A loop serine, approached by all three of the nanobody's binding loops (CDRs), marks this site on an NADPH-dependent FMN reductase-like domain-containing protein from Myxococcota. All structures here are models, and the effects on binding are estimates that no experiment has tested.

Target: MRVLAIAGSLRATSSNAALLRAASRVAPAGTELTIYDGLGGLPHFTPDLDVEPIPEPVSALRAQIGAVDALAISSPEYAHGMPGSLKNALDWLVSALEPIGKPVLLVSASPGGALHAHAQLLEVLRTMSMQVIDGGAYVFSRAQLDGEGGITAPQVVAALATGFARLAQACAAG

Starting nanobody: QVQLQESGGGLVQPGGSLRLSCAASGTEASREHAGWYRQAPGKERELVASINWPRNHLYAESVEGRFTISRDNVKNTLYLQMNSLKPEDTAMYYCRDQQDFSWGQGTQVTVSS

Predicted complex (target, then binder):
């Protein structure tokens, strides 16, 4: 399956980006994972701009979603919520056909835990009619990465493996 | 689990109209998040119309202005009104519940002169 992976952080060294890169080691064989790198380039959502012609960064995001079988989202928690940049991307997807019915794995990971951001993301993704695979929320930081980018927290590794297996099953069913 | 049954397909001439119905039954029958898909021979299923909260009625470009999705919550039924039908609309049409992601059996629409 082809998977577009979105880290809910603009930092190149983010723990969530590292988590998604490590996920390729535990995904089912034949999984093609591509990390979305355009989050910081999206304009602020406004209904006034959600008309043709659609802003090019938004059209590119929608096209990338349309070109894959599934999404994987790894989000930190900022101020008991999802990051504003991630929510902005999701706002641009409300009127789009490409995300509807598409399987999405959600894993939320932050040094203080991510229970609030995770709960909000589940609601938003389900309201957008996405097929959500709840991968859970975890206490996670750079301390749980080895020097080679591997994850040293066994429960997080197991959650990713299970999550991607369920994601593949959802793609095969529909 | 929602059980879905499509009906209303058939053979129609170009420019004609059909109304498809999708009756829902089961433990969580809901029409607030639902869609119509189609699959032509040798092609993948494609979404053609969706009802998405908060009241987004979304259509594929190929059917916009010709097809109308609607629902009747009393009858627990989703509809697709198809007008100005073209030969390229020939396909098996499926409804899908977008809360538990179940599919119906499909109903065939054939547009041919």
């Amino acid at each position: 399956m082809r998977v577009l992976a979105i880290a809910g952080s603009l930092r190149a060294t983010s723990s969530n980006a590292a988590l998604l890169r490590a996920a390729s080691r535990v995904a089912p064989a034949g999984t093609e994972l591509t990390i979305y790198d355009g989050l910081g380039g999206l304009p602020h959502f406004t209904p006034d701009l959600d008309v043709e012609p659609i802003p090019e960064p938004v059209s590119a995001l929608r096209a990338q979603i349309g070109a894959v079988d599934a999404l994987a989202i790894s989000s930190p928690e900022y101020a008991h919520g999802m990051p504003g940049s991630l929510k902005n991307a999701l706002d641009w997807l409300v009127s789009a056909l490409e995300p509807i019915g598409k399987p999405v794995l959600l894993v939320s990971a932050s040094p203080g835990g991510a229970l609030h951001a995770h709960a909000q993301l589940l609601e938003v993704l389900r309201t957008m009619s996405m097929q959500v695979i709840d991968g859970g929320a975890y206490v996670f930081s750079r301390a749980q990465l080895d020097g080679e980018g591997g994850i040293t927290a066994p429960q997080v590794v197991a959650a990713l493996a299970t999550g991607f297996a369920r994601l593949a099953q959802a793609c095969a069913a529909g | 689990q929602v059980q879905l049954q499509e009906s209303g397909g058939g053979l129609v001439q170009p420019g004609g109209s059909l109304r498809l119905s999708c009756a829902a039954s089961g433990t969580e029958a809901s029409r607030e998040h639902a869609g119509w898909y189609r699959q032509a021979p040798g092609k993948e299923r494609e979404l053609v119309a969706s009802i998405n909260w908060p009241r987004n009625h979304l259509y594929a470009e190929s059917v916009e202005g010709r097809f109308t999705i609607s629902r009747d919550n009393v009858k627990n039924t989703l509809y697709l009104q198809m007008n100005s039908l073209k030969p390229e609309d020939t396909a098996m049409y499926y409804c899908r519940d977008q809360q538990d992601f179940s599919w119906g059996q499909g109903t065939q629409v054939t547009v041919s002169s």

Numbering runs sequentially along each chain, without an antibody scheme, and every mutation is in the binder. At the start, that serine, target Ser129, hydrogen-bonds to binder His33 and Asn52 and lies against binder Gln98 and Phe101. The starting nanobody is the current lead until a variant replaces it.

## Variant 1

Q: What do Asn56→Ser and Tyr59→Arg do in CDR2?

A: They are predicted to weaken binding greatly. The original residues only graze target Val94 and Leu97, respectively, yet the variant has no reliable placement. Such light contacts do not explain the loss.

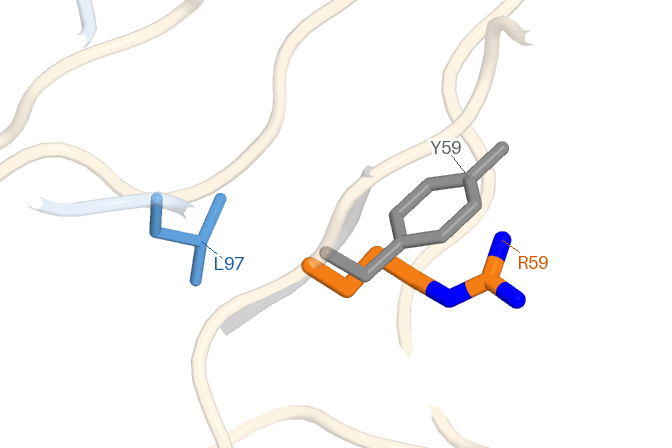
Tyr59→Arg beside target Leu97, with the old side chain gray, the new one orange and the target blue. Dashes in these pictures mark polar contacts in a single prediction; a bond that most other predictions lack is treated as absent in the text.

## Variant 2

Q: How do Gln98→Tyr and Phe101→Met fare in CDR3?

A: They come out behind in the prediction. Gln98 meets target Ser129, while Phe101 rests on target Gly101, Ser129, Met130 and Gln131. The new contacts are uncertain; flexible methionine may be a poor substitute for a flat ring.

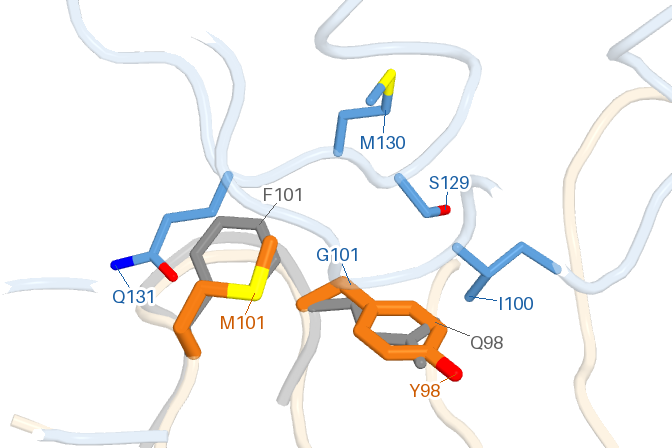
Gln98→Tyr and Phe101→Met near target Gly101, Ser129 and Met130.

## Variant 3

Q: What about Gln98→Gly with Phe101→Pro?

A: This pair is computed to be strongly unfavorable. The side chains covering target Ser129 are gone, and no dependable pose remains. Glycine and proline may also reshape CDR3.

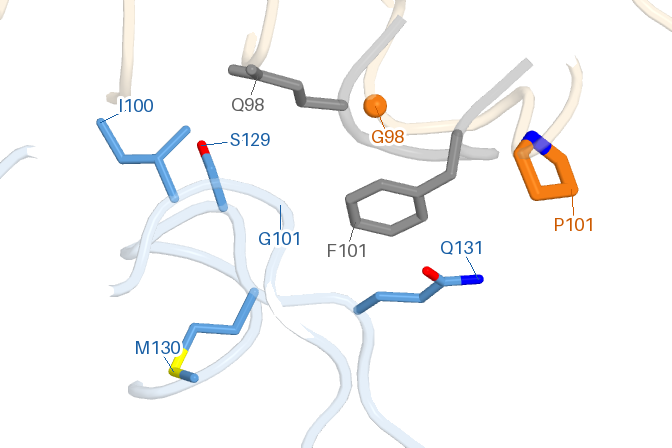
Gln98→Gly and Phe101→Pro, overlaid on the earlier pose, near target Ser129 and Met130.

## Variant 4

Q: What follows from Leu58→Thr and Tyr59→Phe in CDR2?

A: They are expected to hurt considerably. Leu58 sits against target Ser95 and Leu97, and Tyr59 skims the latter. The variant's placement is unclear, perhaps because threonine offers less nonpolar surface, though neither mutation is isolated.

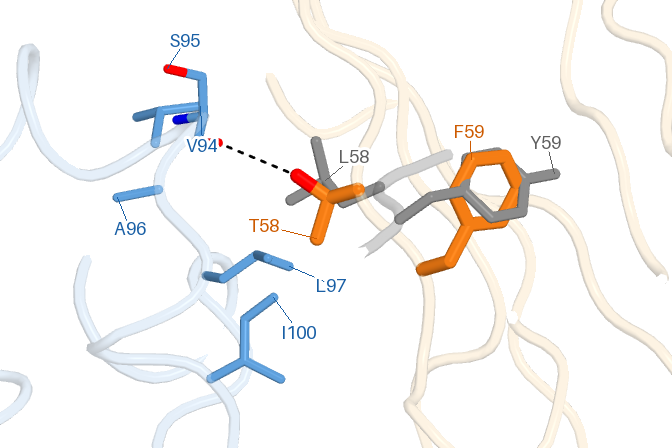
Leu58→Thr and Tyr59→Phe by target Ser95 and Leu97.

## Variant 5

Q: How does CDR2 respond to Ser50→Gln and Leu58→Tyr?

A: Predicted binding weakens sharply. Ser50 brushes target Ile100, near Leu58's contact with target Leu97. Two larger side chains may crowd this patch, but there is no trustworthy pose to confirm it.

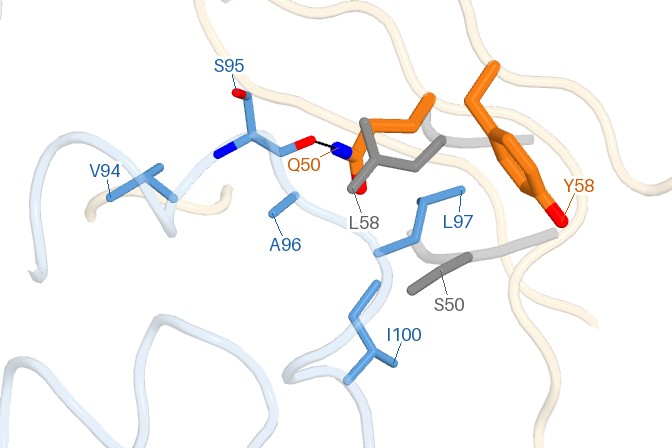
Ser50→Gln and Leu58→Tyr near target Leu97 and Ile100.

## Variant 6

Q: What does Trp53→Gln do by itself in CDR2?

A: It comes out ahead in the prediction and becomes the current lead. Tryptophan presses against target Thr127, whereas glutamine only just reaches it. Reduced contact does not explain the gain, although a smaller polar group may suit these surroundings.

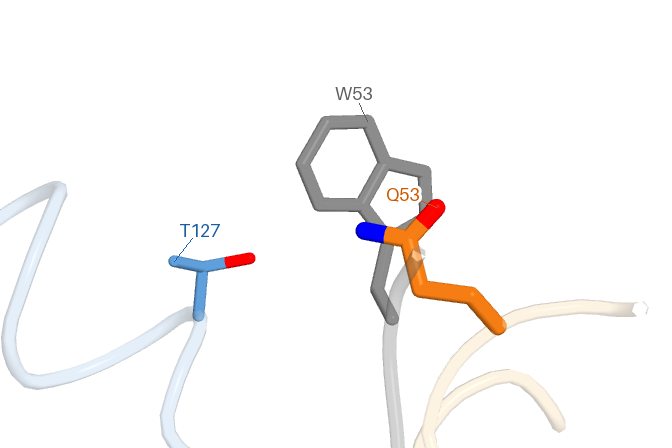
Trp53→Gln beside target Thr127.

## Variant 7

Q: What happens with Leu58→Asn in CDR2 and Gln99→Asn in CDR3?

A: The variant falls far behind in the prediction. It replaces the leucine lying on target Ser95 and Leu97 and docks unconvincingly. Gln99 has no lasting target contact, so suspicion falls on position 58.

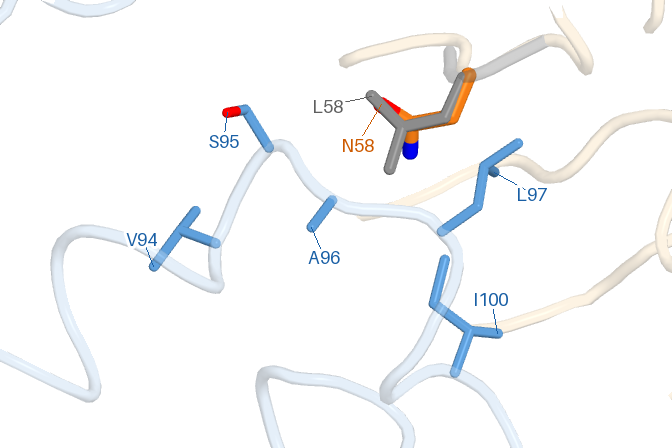
Leu58→Asn, overlaid on the earlier pose, by target Ser95 and Leu97.

## Variant 8

Q: And Leu58→Asn alone?

A: It is computed to be very unfavorable, so this mutation suffices to unsettle the pose. Asparagine is close to leucine in size but polar, suggesting that target Leu97 needs a hydrophobic partner.

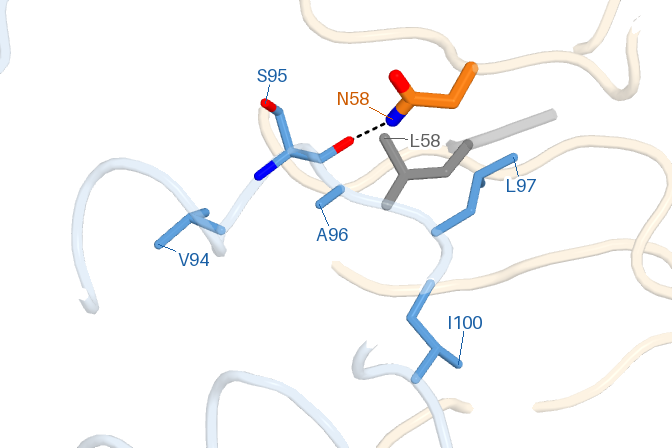
Leu58→Asn near target Ser95 and Leu97.

## Variant 9

Q: What do Arg96→Met and Phe101→Trp bring to CDR3?

A: They are expected to hurt badly. In the current lead, Arg96 lightly touches target Gly101, Gln131 and Gly174; the variant's contacts are unresolved. Tryptophan may overfill Phe101's place beside target Met130, or the lost charge may matter.

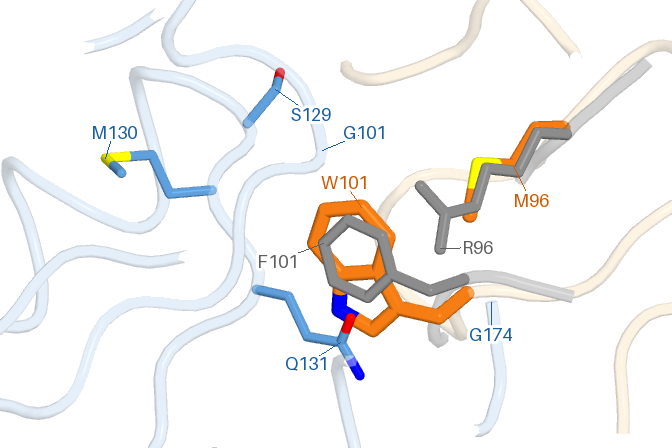
Arg96→Met and Phe101→Trp near target Gly101, Met130 and Gln131.

## Variant 10

Q: How do Leu58→Phe in CDR2 and Arg96→Gly in CDR3 combine?

A: Binding is predicted to weaken greatly, with no clear pose. A ring may fit target Ser95 and Leu97 less well than leucine, and glycine may loosen CDR3; the effects cannot be separated.

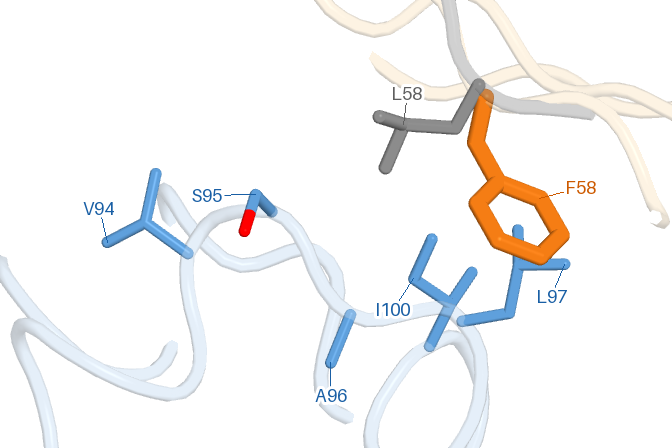
Leu58→Phe, overlaid on the earlier pose, by target Ser95 and Leu97.

## Variant 11

Q: What comes of His33→Tyr in CDR1 with Gln53→Thr in CDR2?

A: The prediction puts them far behind. His33 contacts target Thr127 and hydrogen-bonds to target Ser129, while Gln53 grazes that threonine. The replacements cannot be placed reliably; tyrosine may be too bulky here.

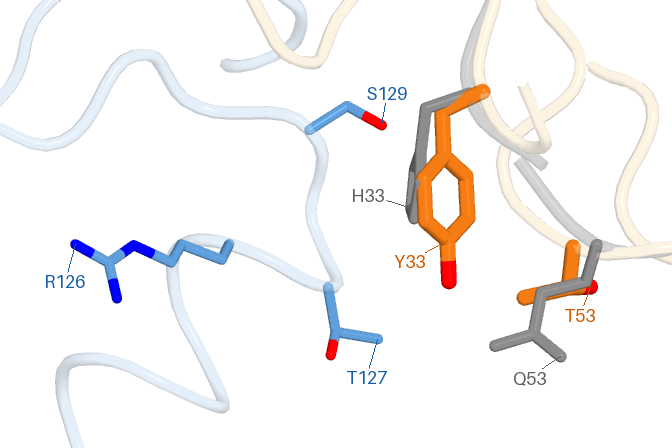
His33→Tyr and Gln53→Thr near target Arg126, Thr127 and Ser129.

## Variant 12

Q: What about His33→Ile in CDR1 with Gln98→Phe in CDR3?

A: Together they are predicted to strengthen binding, and both join Gln53 in the current lead. Ile33 gives up histidine's contacts, but Phe98 keeps target Ser129 and reaches target Ile100. Elsewhere, binder Arg96 regains a starting hydrogen bond to the backbone of target Gly101, and binder Trp103 meets target Gly174. The added nonpolar contact plausibly outweighs histidine's lost hydrogen bond.

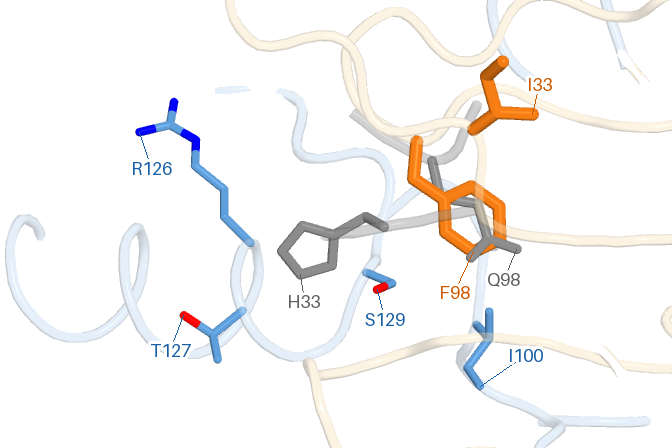
His33→Ile and Gln98→Phe near target Ile100, Thr127 and Ser129.

## Variant 13

Q: How do Asn56→Leu in CDR2 and Phe101→Ile in CDR3 fare?

A: They are computed to be strongly unfavorable. Leu56 settles onto target Val94, which asparagine only brushes, and Ser95. Position 101, however, leaves its patch for target Gln169 and Ala170.

Binder Arg96 trades its hydrogen bond from target Gly101 to Gln131, and binder Leu47 loses target Leu97. Binder Gln99 and Trp103 gain bonds to the backbones of target Met130 and Ala173. The interface appears to shift, and the new bonds apparently fail to compensate.

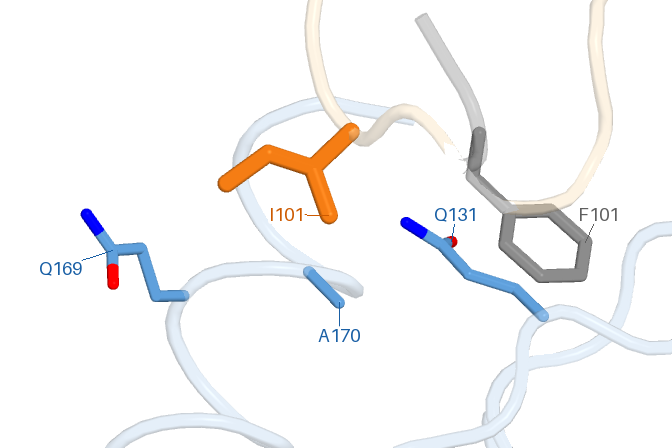
Phe101→Ile near target Gln131, Gln169 and Ala170, with the old binder overlaid on the new pose.

## Variant 14

Q: What follows from Ser50→Asp in CDR2 and Phe98→Gly in CDR3?

A: They are expected to hurt substantially. Ser50 and Phe98 both lie against target Ile100, and the variant finds no convincing fit. Removing a ring while adding charge probably suits this hydrophobic spot poorly.

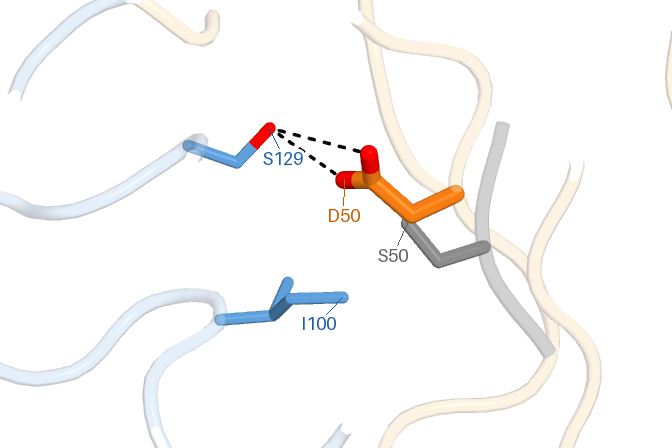
Ser50→Asp near target Ile100 and Ser129.

## Variant 15

Q: What does Phe101→Lys do alone in CDR3?

A: It comes out far behind in the prediction, its placement uncertain. A flexible, charged chain probably cannot replace the ring resting on target Gly101 and Ser129 through Gln131.

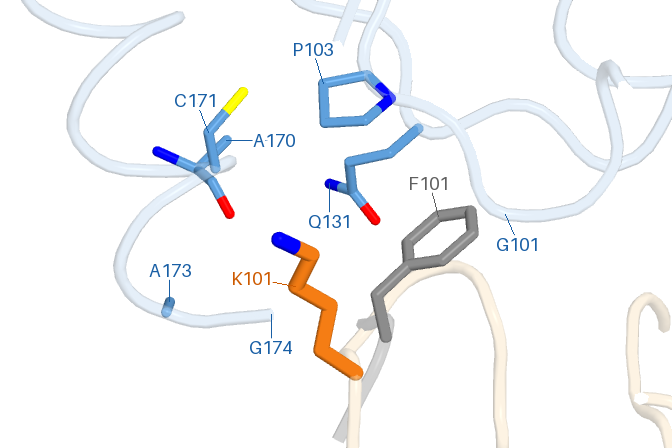
Phe101→Lys near target Gly101, Gln131 and Ala170.

## Variant 16

Q: How does CDR2 respond to Pro54→Leu and Asn56→Leu?

A: The pair is expected to help, and both are kept. Unlike proline, Leu54 makes steady contact, lying against target Val94. Position 56 moves from grazing that valine to resting on target Ser95. Binder Gln53 also closes onto target Thr127 and hydrogen-bonds to the backbone of target Arg126. Removing proline may let the loop adjust, though neither mutation is tested alone.

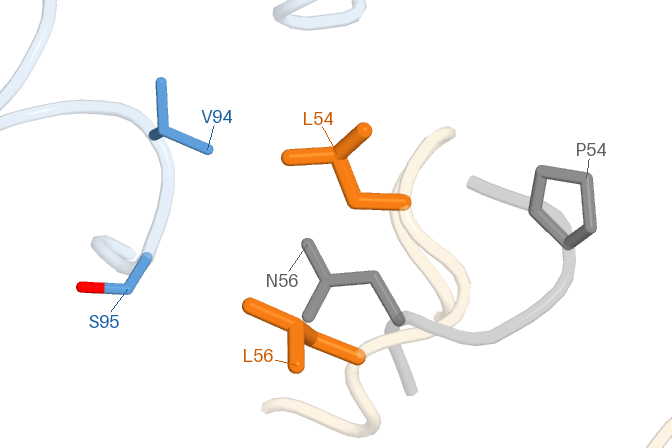
Pro54→Leu and Asn56→Leu beside target Val94 and Ser95.

## What this target wants

Variant 16 is the best design, carrying His33→Ile, Trp53→Gln, Pro54→Leu, Asn56→Leu and Gln98→Phe. It comes out far ahead of the start in the prediction, with moderate confidence in its modelled interface.

Final sequence: QVQLQESGGGLVQPGGSLRLSCAASGTEASREIAGWYRQAPGKERELVASINQLRLHLYAESVEGRFTISRDNVKNTLYLQMNSLKPEDTAMYYCRDFQDFSWGQGTQVTVSS

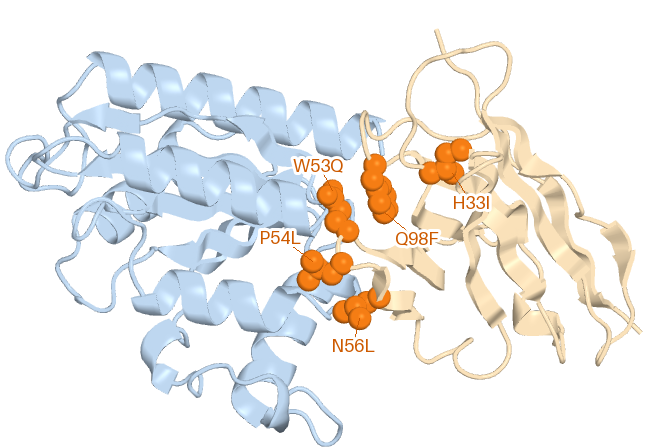
The final complex, with the target pale blue, the binder pale orange and the side chains changed from the start as orange spheres.

The predictions favor hydrophobic cover from target Val94 to Ile100, supplied by binder leucines 47, 54, 56 and 58 and by Phe98, with small Ser50 alongside. They also favor binder Phe101 against target Gly101 and Ser129 through Gln131. Polar binder residues address the target backbone: Asn52 bonds to target Val94, Gln53 to target Arg126, and Arg96 to target Gly101. Binder framework Glu44, never varied, forms a salt bridge with target Arg2 but lies near like-charged target Asp69.

The clearest things to avoid are polar asparagine at binder position 58 and charged lysine at 101, each tested alone. Every other replacement of Leu58 or Phe101 also falls behind, though only in paired mutations, so the predictions favor keeping both and extending nonpolar contact around them.